# Side-chain requirements of a minibinder against a rhodanese-like domain

A surface that mixes carboxylates, exposed backbone and nonpolar side chains poses a difficult chemical problem: a binder must cover the nonpolar groups while compensating the polar ones for the water it displaces. The site examined here, on a rhodanese-like domain-containing protein from Coprobacillaceae, was of this kind.

Target sequence: MFFKRKEVVKTIEFNHAYEEFQNNMNIILLCVDDDLKFDVRHPVDAQCYPARLIDRHAKKDLDPTATYYVYALAAGTAHEGARKLVKAGFKVYDLGSLVDFRGPEEGNSVKQKRHKH

Starting minibinder, 66 residues: SERELLEAFREVFGYDAEELLRSLPPRAAARFRWLLRAAVERGTRRSQRWLRIFFRRFLRRKRAAQ

This is the structural model for those sequences.
Amino acid sequence: MFFKRKEVVKTIEFNHAYEEFQNNMNIILLCVDDDLKFDVRHPVDAQCYPARLIDRHAKKDLDPTATYYVYALAAGTAHEGARKLVKAGFKVYDLGSLVDFRGPEEGNSVKQKRHKH
Amino acid sequence: SERELLEAFREVFGYDAEELLRSLPPRAAARFRWLLRAAVERGTRRSQRWLRIFFRRFLRRKRAAQ
Repeated sequence: MFFKRKEVVKTIEFNHAYEEFQNNMNIILLCVDDDLKFDVRHPVDAQCYPARLIDRHAKKDLDPTATYYVYALAAGTAHEGARKLVKAGFKVYDLGSLVDFRGPEEGNSVKQKRHKH
Repeated sequence: SERELLEAFREVFGYDAEELLRSLPPRAAARFRWLLRAAVERGTRRSQRWLRIFFRRFLRRKRAAQ
């Protein structure tokens, strides 16, 4: 059979992963959405590197010794970005969608009060 | 030179970069040096934000260790 081997990306549940991220400076919480979408809201201390930049630029832009916990607003976007980073040689875990995140957030929309108990 | 990079950090962030390096484990110190060099050499908003966030995480962890 002529199948090319797909990149396999390990996953971690987002909220558990965030706790690990807070306790390990070698982990980078990485949003792969475009900057405008990231700027609206993101977990506190998350970084942004749009997936469209990965194939051409990630090897020179990103620290190769770090571990990347990858998320996006949509799970499909997170999976695609994580797969591209694995292909580029980075250590990566896929956290899936921002929708599943329940921890602290910041960004342009964070001052907008929501009912929270 | 590394000294020039550390002085630039001091001017921008108002914090002694040598104290920061002494406070970090070796891997985190290496990451700080990498991020600092990237921010200075590239000068992009992205590279500068990455350094800013690393420093914010450092300070948050330092306060938690009190």

Nothing was measured experimentally; all structures and effects on binding were computed. The binder faced the target with its third and fourth helices. Each candidate was made by mutating the current lead, initially the starting design, and was compared with it.

## 1. p.Arg57Val

The p.Arg57Val candidate's predicted grip on the target was looser than before. In binder helix 4, Arg57 had hydrogen-bonded to the backbone of target Phe21, Asn24 and Ile27 while lying against Phe21, Met25 and Asp45. Valine still touched the last two, but its side chain cannot donate hydrogen bonds, which probably explained the decline.

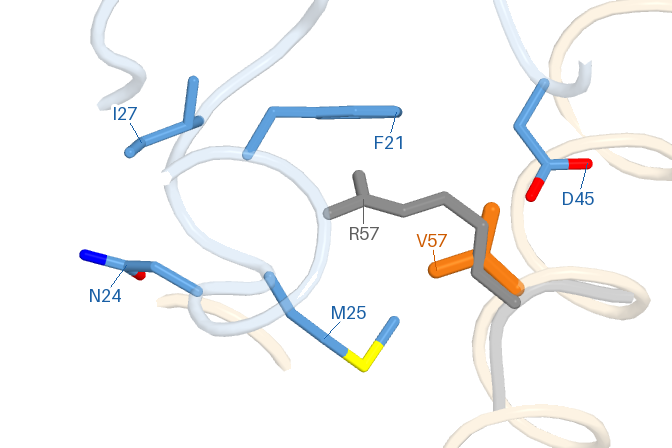
Binder mutation p.Arg57Val, with the old side chain gray, the new one orange, and target residues including Phe21, Asn24 and Ile27 blue. Throughout, dashed lines are the polar contacts of just the one model drawn; the text counts only contacts that most of the models share.

## 2. p.Trp34His

With p.Trp34His in place, the binder was predicted to bind better. In helix 3, tryptophan had rested on target Asp61, Leu62 and Asp63, whereas histidine hydrogen-bonded to the Asp61 backbone. That bond may have helped, although neighbouring contacts also shifted. This candidate became the current lead.

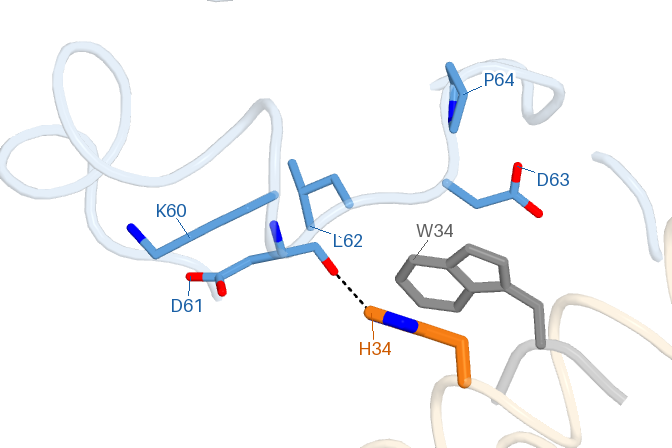
Mutation p.Trp34His beside target Asp61, Leu62 and Asp63.

## 3. p.Ile53Pro and p.Arg56Ile

With p.Ile53Pro and p.Arg56Ile, the binder's modelled hold loosened greatly. Binder Ile53 had lain against target Asp45 and Gln47, and binder Arg56 had formed salt bridges with target Asp45 and Glu106. The candidate could not be placed reliably. Proline may have distorted helix 4 while isoleucine removed a complementary charge, but the effects were not separated.

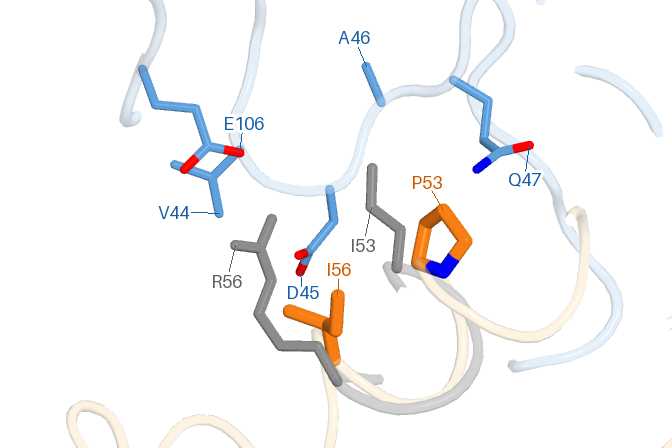
Mutations p.Ile53Pro and p.Arg56Ile near target Asp45, Gln47 and Glu106.

## 4. p.Arg57Asp

The computed grip of the p.Arg57Asp candidate was far looser, and no dependable binding geometry emerged. Aspartate could not donate arginine's hydrogen bonds to the target backbone, and its charge was probably unwelcome beside target Asp45.

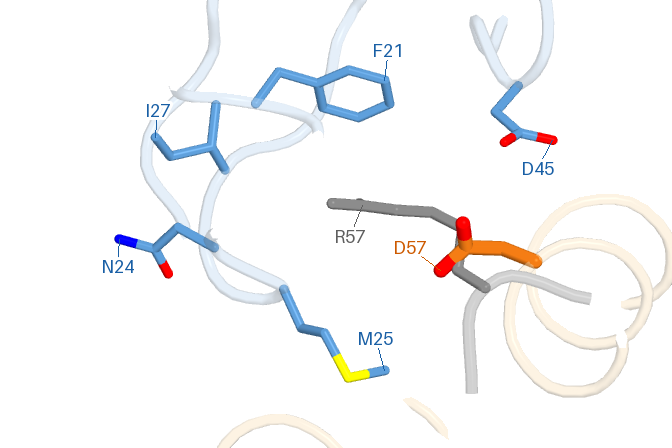
Mutation p.Arg57Asp with target Phe21, Met25 and Asp45.

## 5. p.Trp50Gln

Carrying p.Trp50Gln, the binder was expected to bind much worse. Trp50, in binder helix 4, had packed against target Ile28, Leu30, Gln47 and Leu62, with hydrogen bonds to Gln47 and the Cys48 backbone. Glutamine only grazed target Gln47 and Asp61, suggesting that this largely nonpolar patch needed a broad hydrophobic partner.

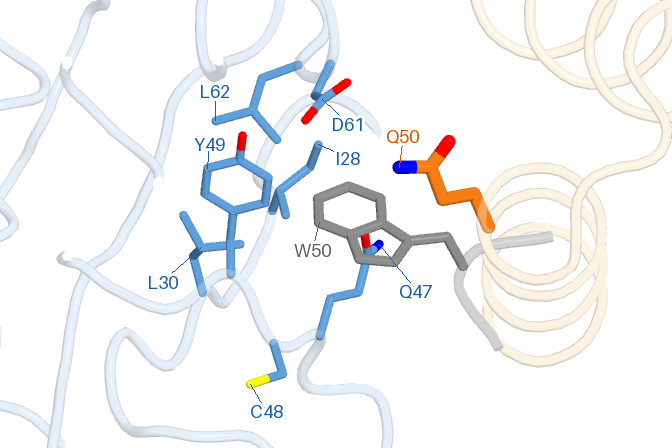
Mutation p.Trp50Gln among target Ile28, Leu30, Gln47 and Leu62.

## 6. p.Arg27Leu and p.Arg46Gln

Together, p.Arg27Leu and p.Arg46Gln loosened the predicted hold. Binder position 27, in helix 3, exchanged contact with target Thr65 for Asn26. In helix 4, Arg46 had paired with target Asp35 and touched Pro50, whereas glutamine found no lasting partner. Losing the salt bridge may have outweighed relief from the like charge of target Arg52, though neither mutation was tested alone.

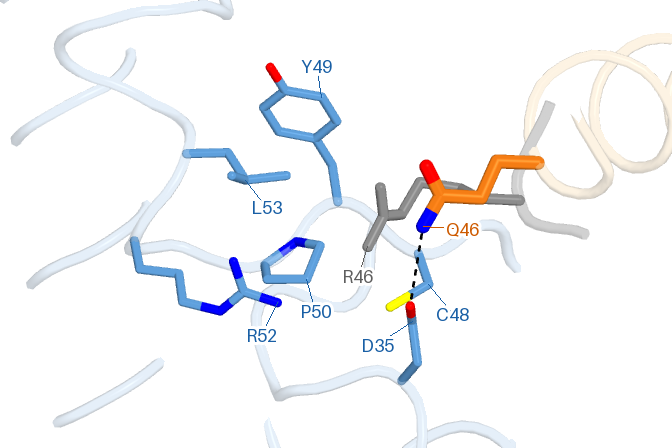
Mutation p.Arg46Gln near target Asp35, Pro50 and Arg52.

## 7. p.Arg27Asp and p.Arg49Glu

The candidate combining p.Arg27Asp and p.Arg49Glu had a looser modelled grip. Binder Arg27 had touched target Thr65, while Arg49, in binder helix 4, had bridged to target Asp35 and Asp39 and leaned on Phe38. Neither replacement kept a stable contact. Charge reversal beside the target aspartates was a likely, but not isolated, cause.

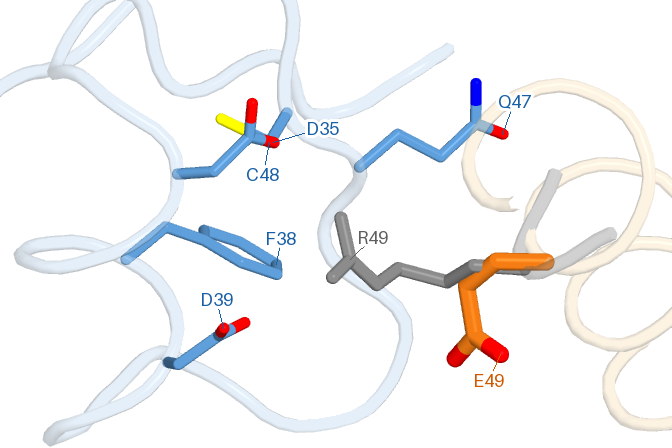
Mutation p.Arg49Glu with target Asp35, Phe38 and Asp39.

## 8. p.Arg57Glu

With p.Arg57Glu, predicted binding was much worse, and the binder's placement became uncertain. Although longer than aspartate, glutamate presumably shared its difficulties: no donor for the backbone of target Phe21, Asn24 or Ile27, and a negative charge near Asp45.

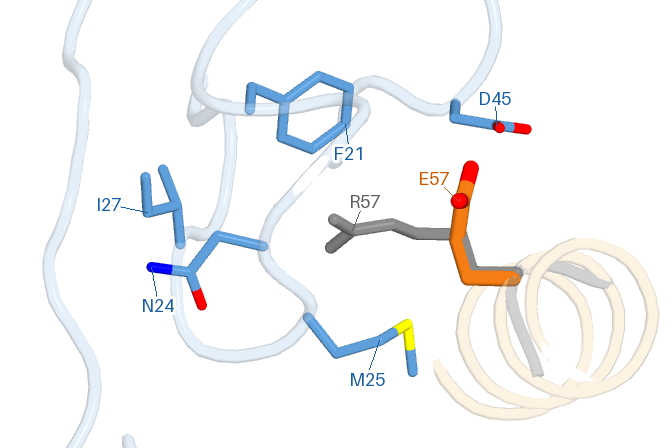
The p.Arg57Glu candidate laid onto the current lead's pose, beside target Phe21, Asn24, Ile27 and Asp45.

## 9. p.Arg27Lys and p.Arg57Tyr

After p.Arg27Lys and p.Arg57Tyr, the computed hold was essentially unchanged. Lysine merely brushed target Asn26 and Thr65. Tyrosine preserved arginine's packing against target Phe21, Met25 and Asp45 and its hydrogen bond to the Phe21 backbone, while binder Leu24 gained contact with target Met25. A large side chain bearing a donor thus appeared adequate in this pairing, but neither mutation was carried forward.

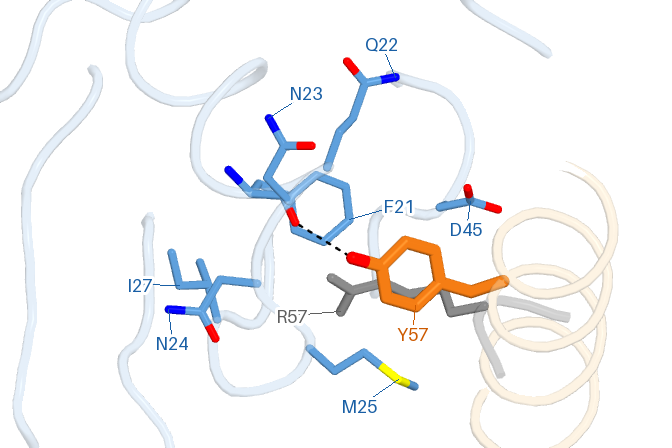
Mutation p.Arg57Tyr beside target Phe21, Met25 and Asp45.

## 10. p.Arg57Leu

The p.Arg57Leu candidate's predicted grip was far looser. Leucine touched target Phe21 and Gln22 but made none of arginine's bonds to the backbone, consistent with a need for a donor. The contacts did not explain why it cost more than valine had in the starting design.

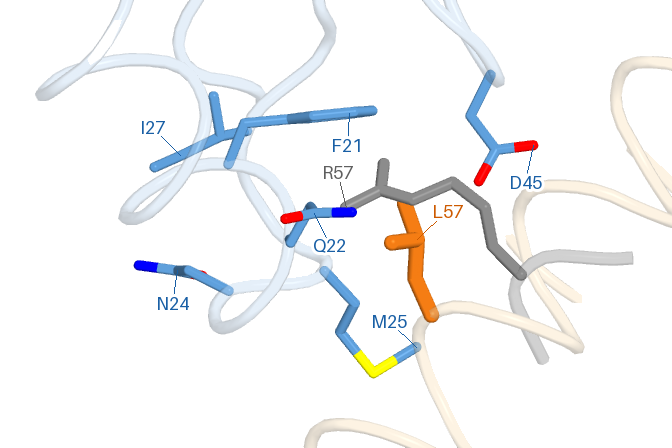
Mutation p.Arg57Leu near target Phe21, Gln22 and Met25.

## 11. p.Arg46Tyr

With p.Arg46Tyr in place, the binder was expected to bind much worse. Tyrosine replaced the salt bridge to target Asp35 with a hydrogen bond and lay against Cys48, Pro50 and Leu53. Elsewhere, binder Arg42 lost its salt bridge to target Asp61. The added packing apparently could not repay the lost charge pairing.

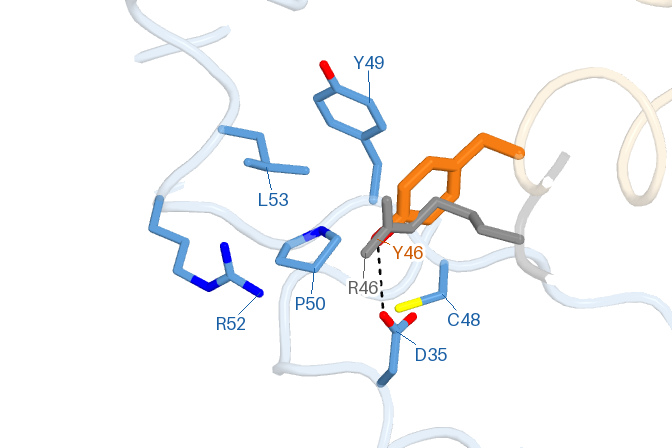
Mutation p.Arg46Tyr among target Asp35, Cys48, Pro50 and Leu53.

## 12. p.Arg49His

With p.Arg49His, the modelled hold loosened. Arginine's salt bridges to target Asp35 and Asp39 and its contact with Phe38 disappeared. Histidine, shorter and mostly neutral, probably lacked the reach and charge to replace them.

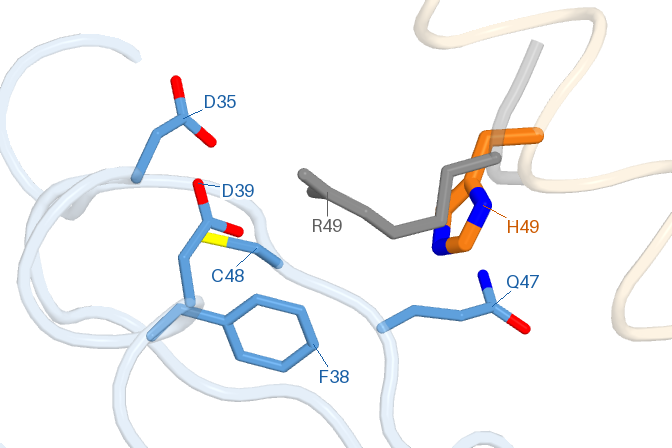
Mutation p.Arg49His beside target Asp35, Phe38 and Asp39.

## 13. p.Arg31Gln and p.His34Phe

The candidate bearing p.Arg31Gln and p.His34Phe had a tighter predicted grip. In binder helix 3, Gln31 gave up arginine's salt bridge to target Asp63 and hydrogen bond to Asn26, kept the bond to the Met25 backbone, and touched Ile28. Binder Phe34 traded histidine's hydrogen bond for packing along target Asp61, Leu62, Asp63 and Pro64. A closer fit may have outweighed the polar losses, though neither mutation could be credited alone. Both entered the current lead.

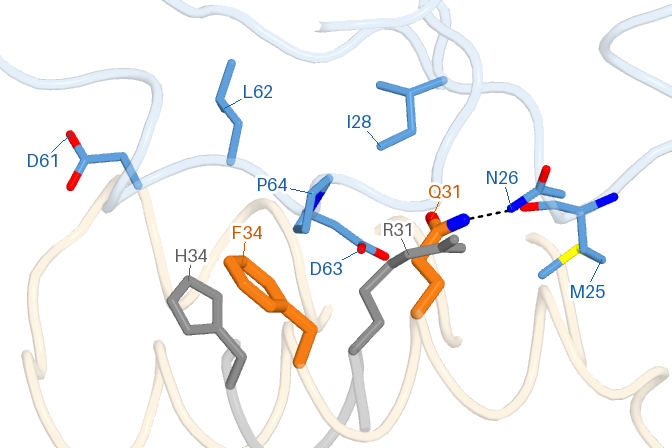
Mutations p.Arg31Gln and p.His34Phe with target Met25, Ile28 and Asp61 to Pro64.

## 14. p.Arg57Leu

Introduced into the new lead, p.Arg57Leu was predicted to make binding much worse. This time leucine retained arginine's packing against target Phe21, Met25 and Asp45, and only the hydrogen bonds to the backbone were lost. This strengthened the inference that packing alone was insufficient here.

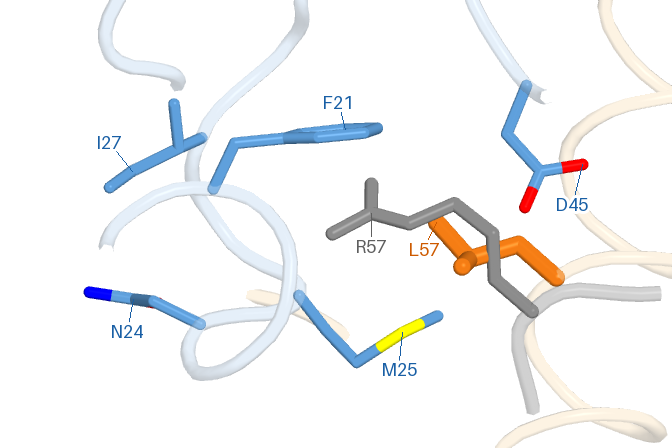
Mutation p.Arg57Leu with target Phe21, Met25 and Asp45.

## 15. p.Arg61Lys

Mutation p.Arg61Lys left the computed hold about the same. Near the end of binder helix 4, Arg61 had hydrogen-bonded to the backbone of target Gln22 and Asn23 and rested on Met25. Lysine lost only the bond to Gln22, which seemed dispensable. The current lead was retained.

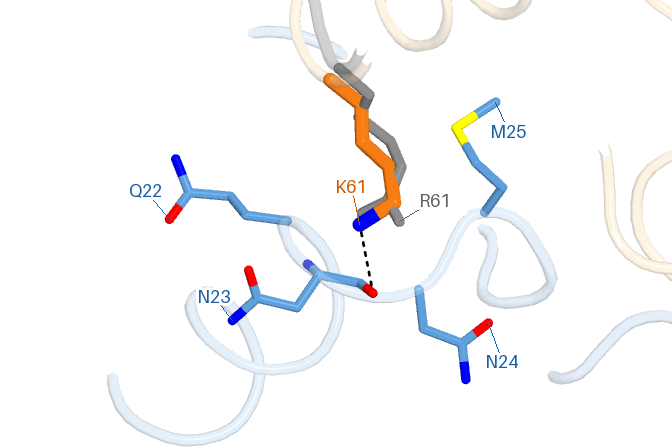
Mutation p.Arg61Lys near target Gln22, Asn23 and Met25.

## 16. p.Arg27Glu

The p.Arg27Glu candidate's modelled grip was neither appreciably tighter nor looser. Glutamate touched target Asn26 as arginine did in the current lead, and was not adopted. Tolerance of charge reversal suggested that the losses in candidates 6 and 7 arose mainly at binder positions 46 and 49, although the background differed.

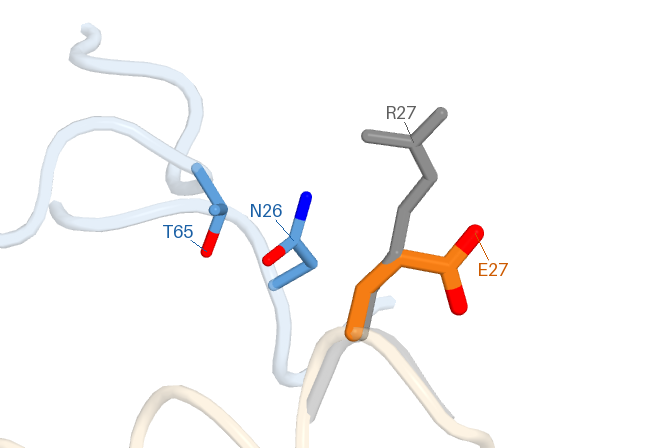
Mutation p.Arg27Glu beside target Asn26 and Thr65.

## 17. p.Arg61Leu

With p.Arg61Leu, the binder was expected to bind about equally well. Leucine gave up the hydrogen bonds to target Gln22 and Asn23 but stayed against Met25, so nonpolar contact apparently sufficed here. The current lead again stood.

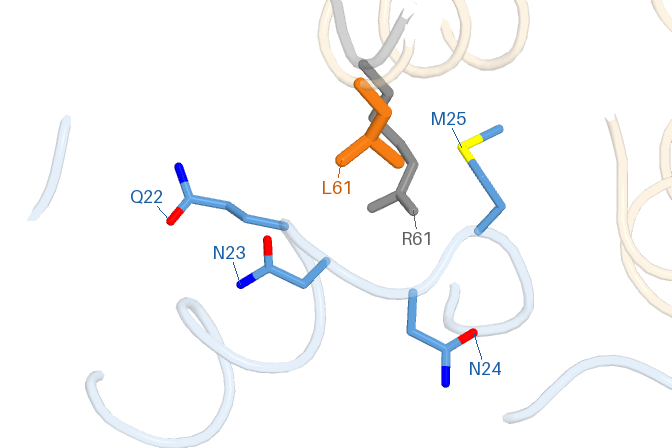
Mutation p.Arg61Leu with target Gln22, Asn23 and Met25.

## 18. p.Arg27Ala and p.Arg49Leu

With p.Arg27Ala and p.Arg49Leu, the predicted hold loosened. Alanine still touched target Asn26. In the current lead, binder Arg49 lay against target Phe38 and hydrogen-bonded to the Ala46 backbone; leucine did neither. Binder Trp50 also lost contact with target Ile28 and Leu30. These changes pointed towards binder position 49 without isolating it.

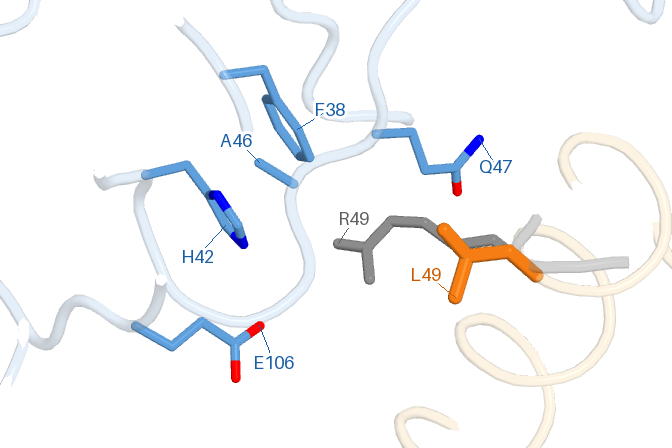
Mutation p.Arg49Leu near target Phe38, Ala46 and Gln47.

## 19. p.Phe54Leu and p.Arg61Ser

The candidate with p.Phe54Leu and p.Arg61Ser had a far looser computed grip. Both original helix 4 residues had touched target Met25; leucine still did, but serine made no persistent contact. Binder Gln31 and Arg42 also lost their hydrogen bonds to the backbone of target Met25 and Lys60, respectively. Reduced coverage of the methionine may have unsettled the interface, but each mutation's share remained unknown.

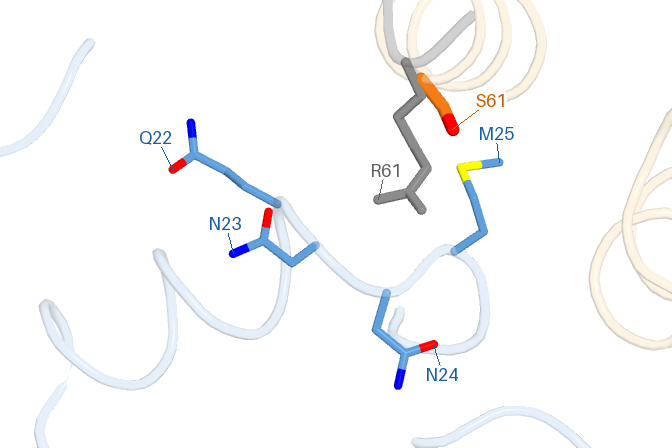
Mutation p.Arg61Ser beside target Gln22, Asn23 and Met25.

## The preferred design and the demands of the site

Candidate 13 ranked highest, with predicted binding far better than that of the starting design, from which it differed by p.Arg31Gln and p.Trp34Phe.

Final sequence: SERELLEAFREVFGYDAEELLRSLPPRAAAQFRFLLRAAVERGTRRSQRWLRIFFRRFLRRKRAAQ

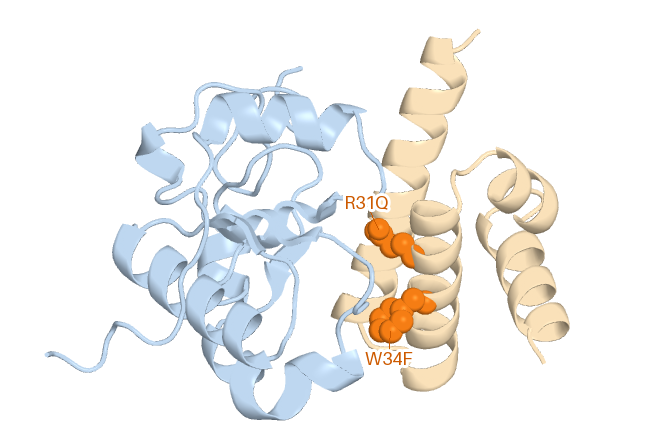
The final complex, with the target pale blue, the binder pale orange and the side chains that differ from the start shown as orange spheres.

In binder helix 4, the predictions favored tryptophan at position 50, over target Ile28, Leu30 and Leu62, and a long hydrogen-bond donor at 57, facing the backbone around target Phe21. Arginine filled the latter role, and tyrosine was tolerated in a paired mutation. They also favored arginines at binder positions 46 and 49, near target Asp35 and Phe38. In helix 3, they preferred Gln31 together with Phe34. Support for binder Ile53, Phe54 and Arg56 came only from paired mutations, while the salt bridges of binder Arg42 and Arg60 were never directly tested.

Binder position 27 appeared permissive, and 61 accepted lysine or leucine, both of which reached target Met25. The predictions disfavored acidic or purely aliphatic residues at binder position 57, glutamine at 50, loss of arginine at 46 or 49, proline at 53 combined with loss of charge at 56, and shrinking 54 and 61 together.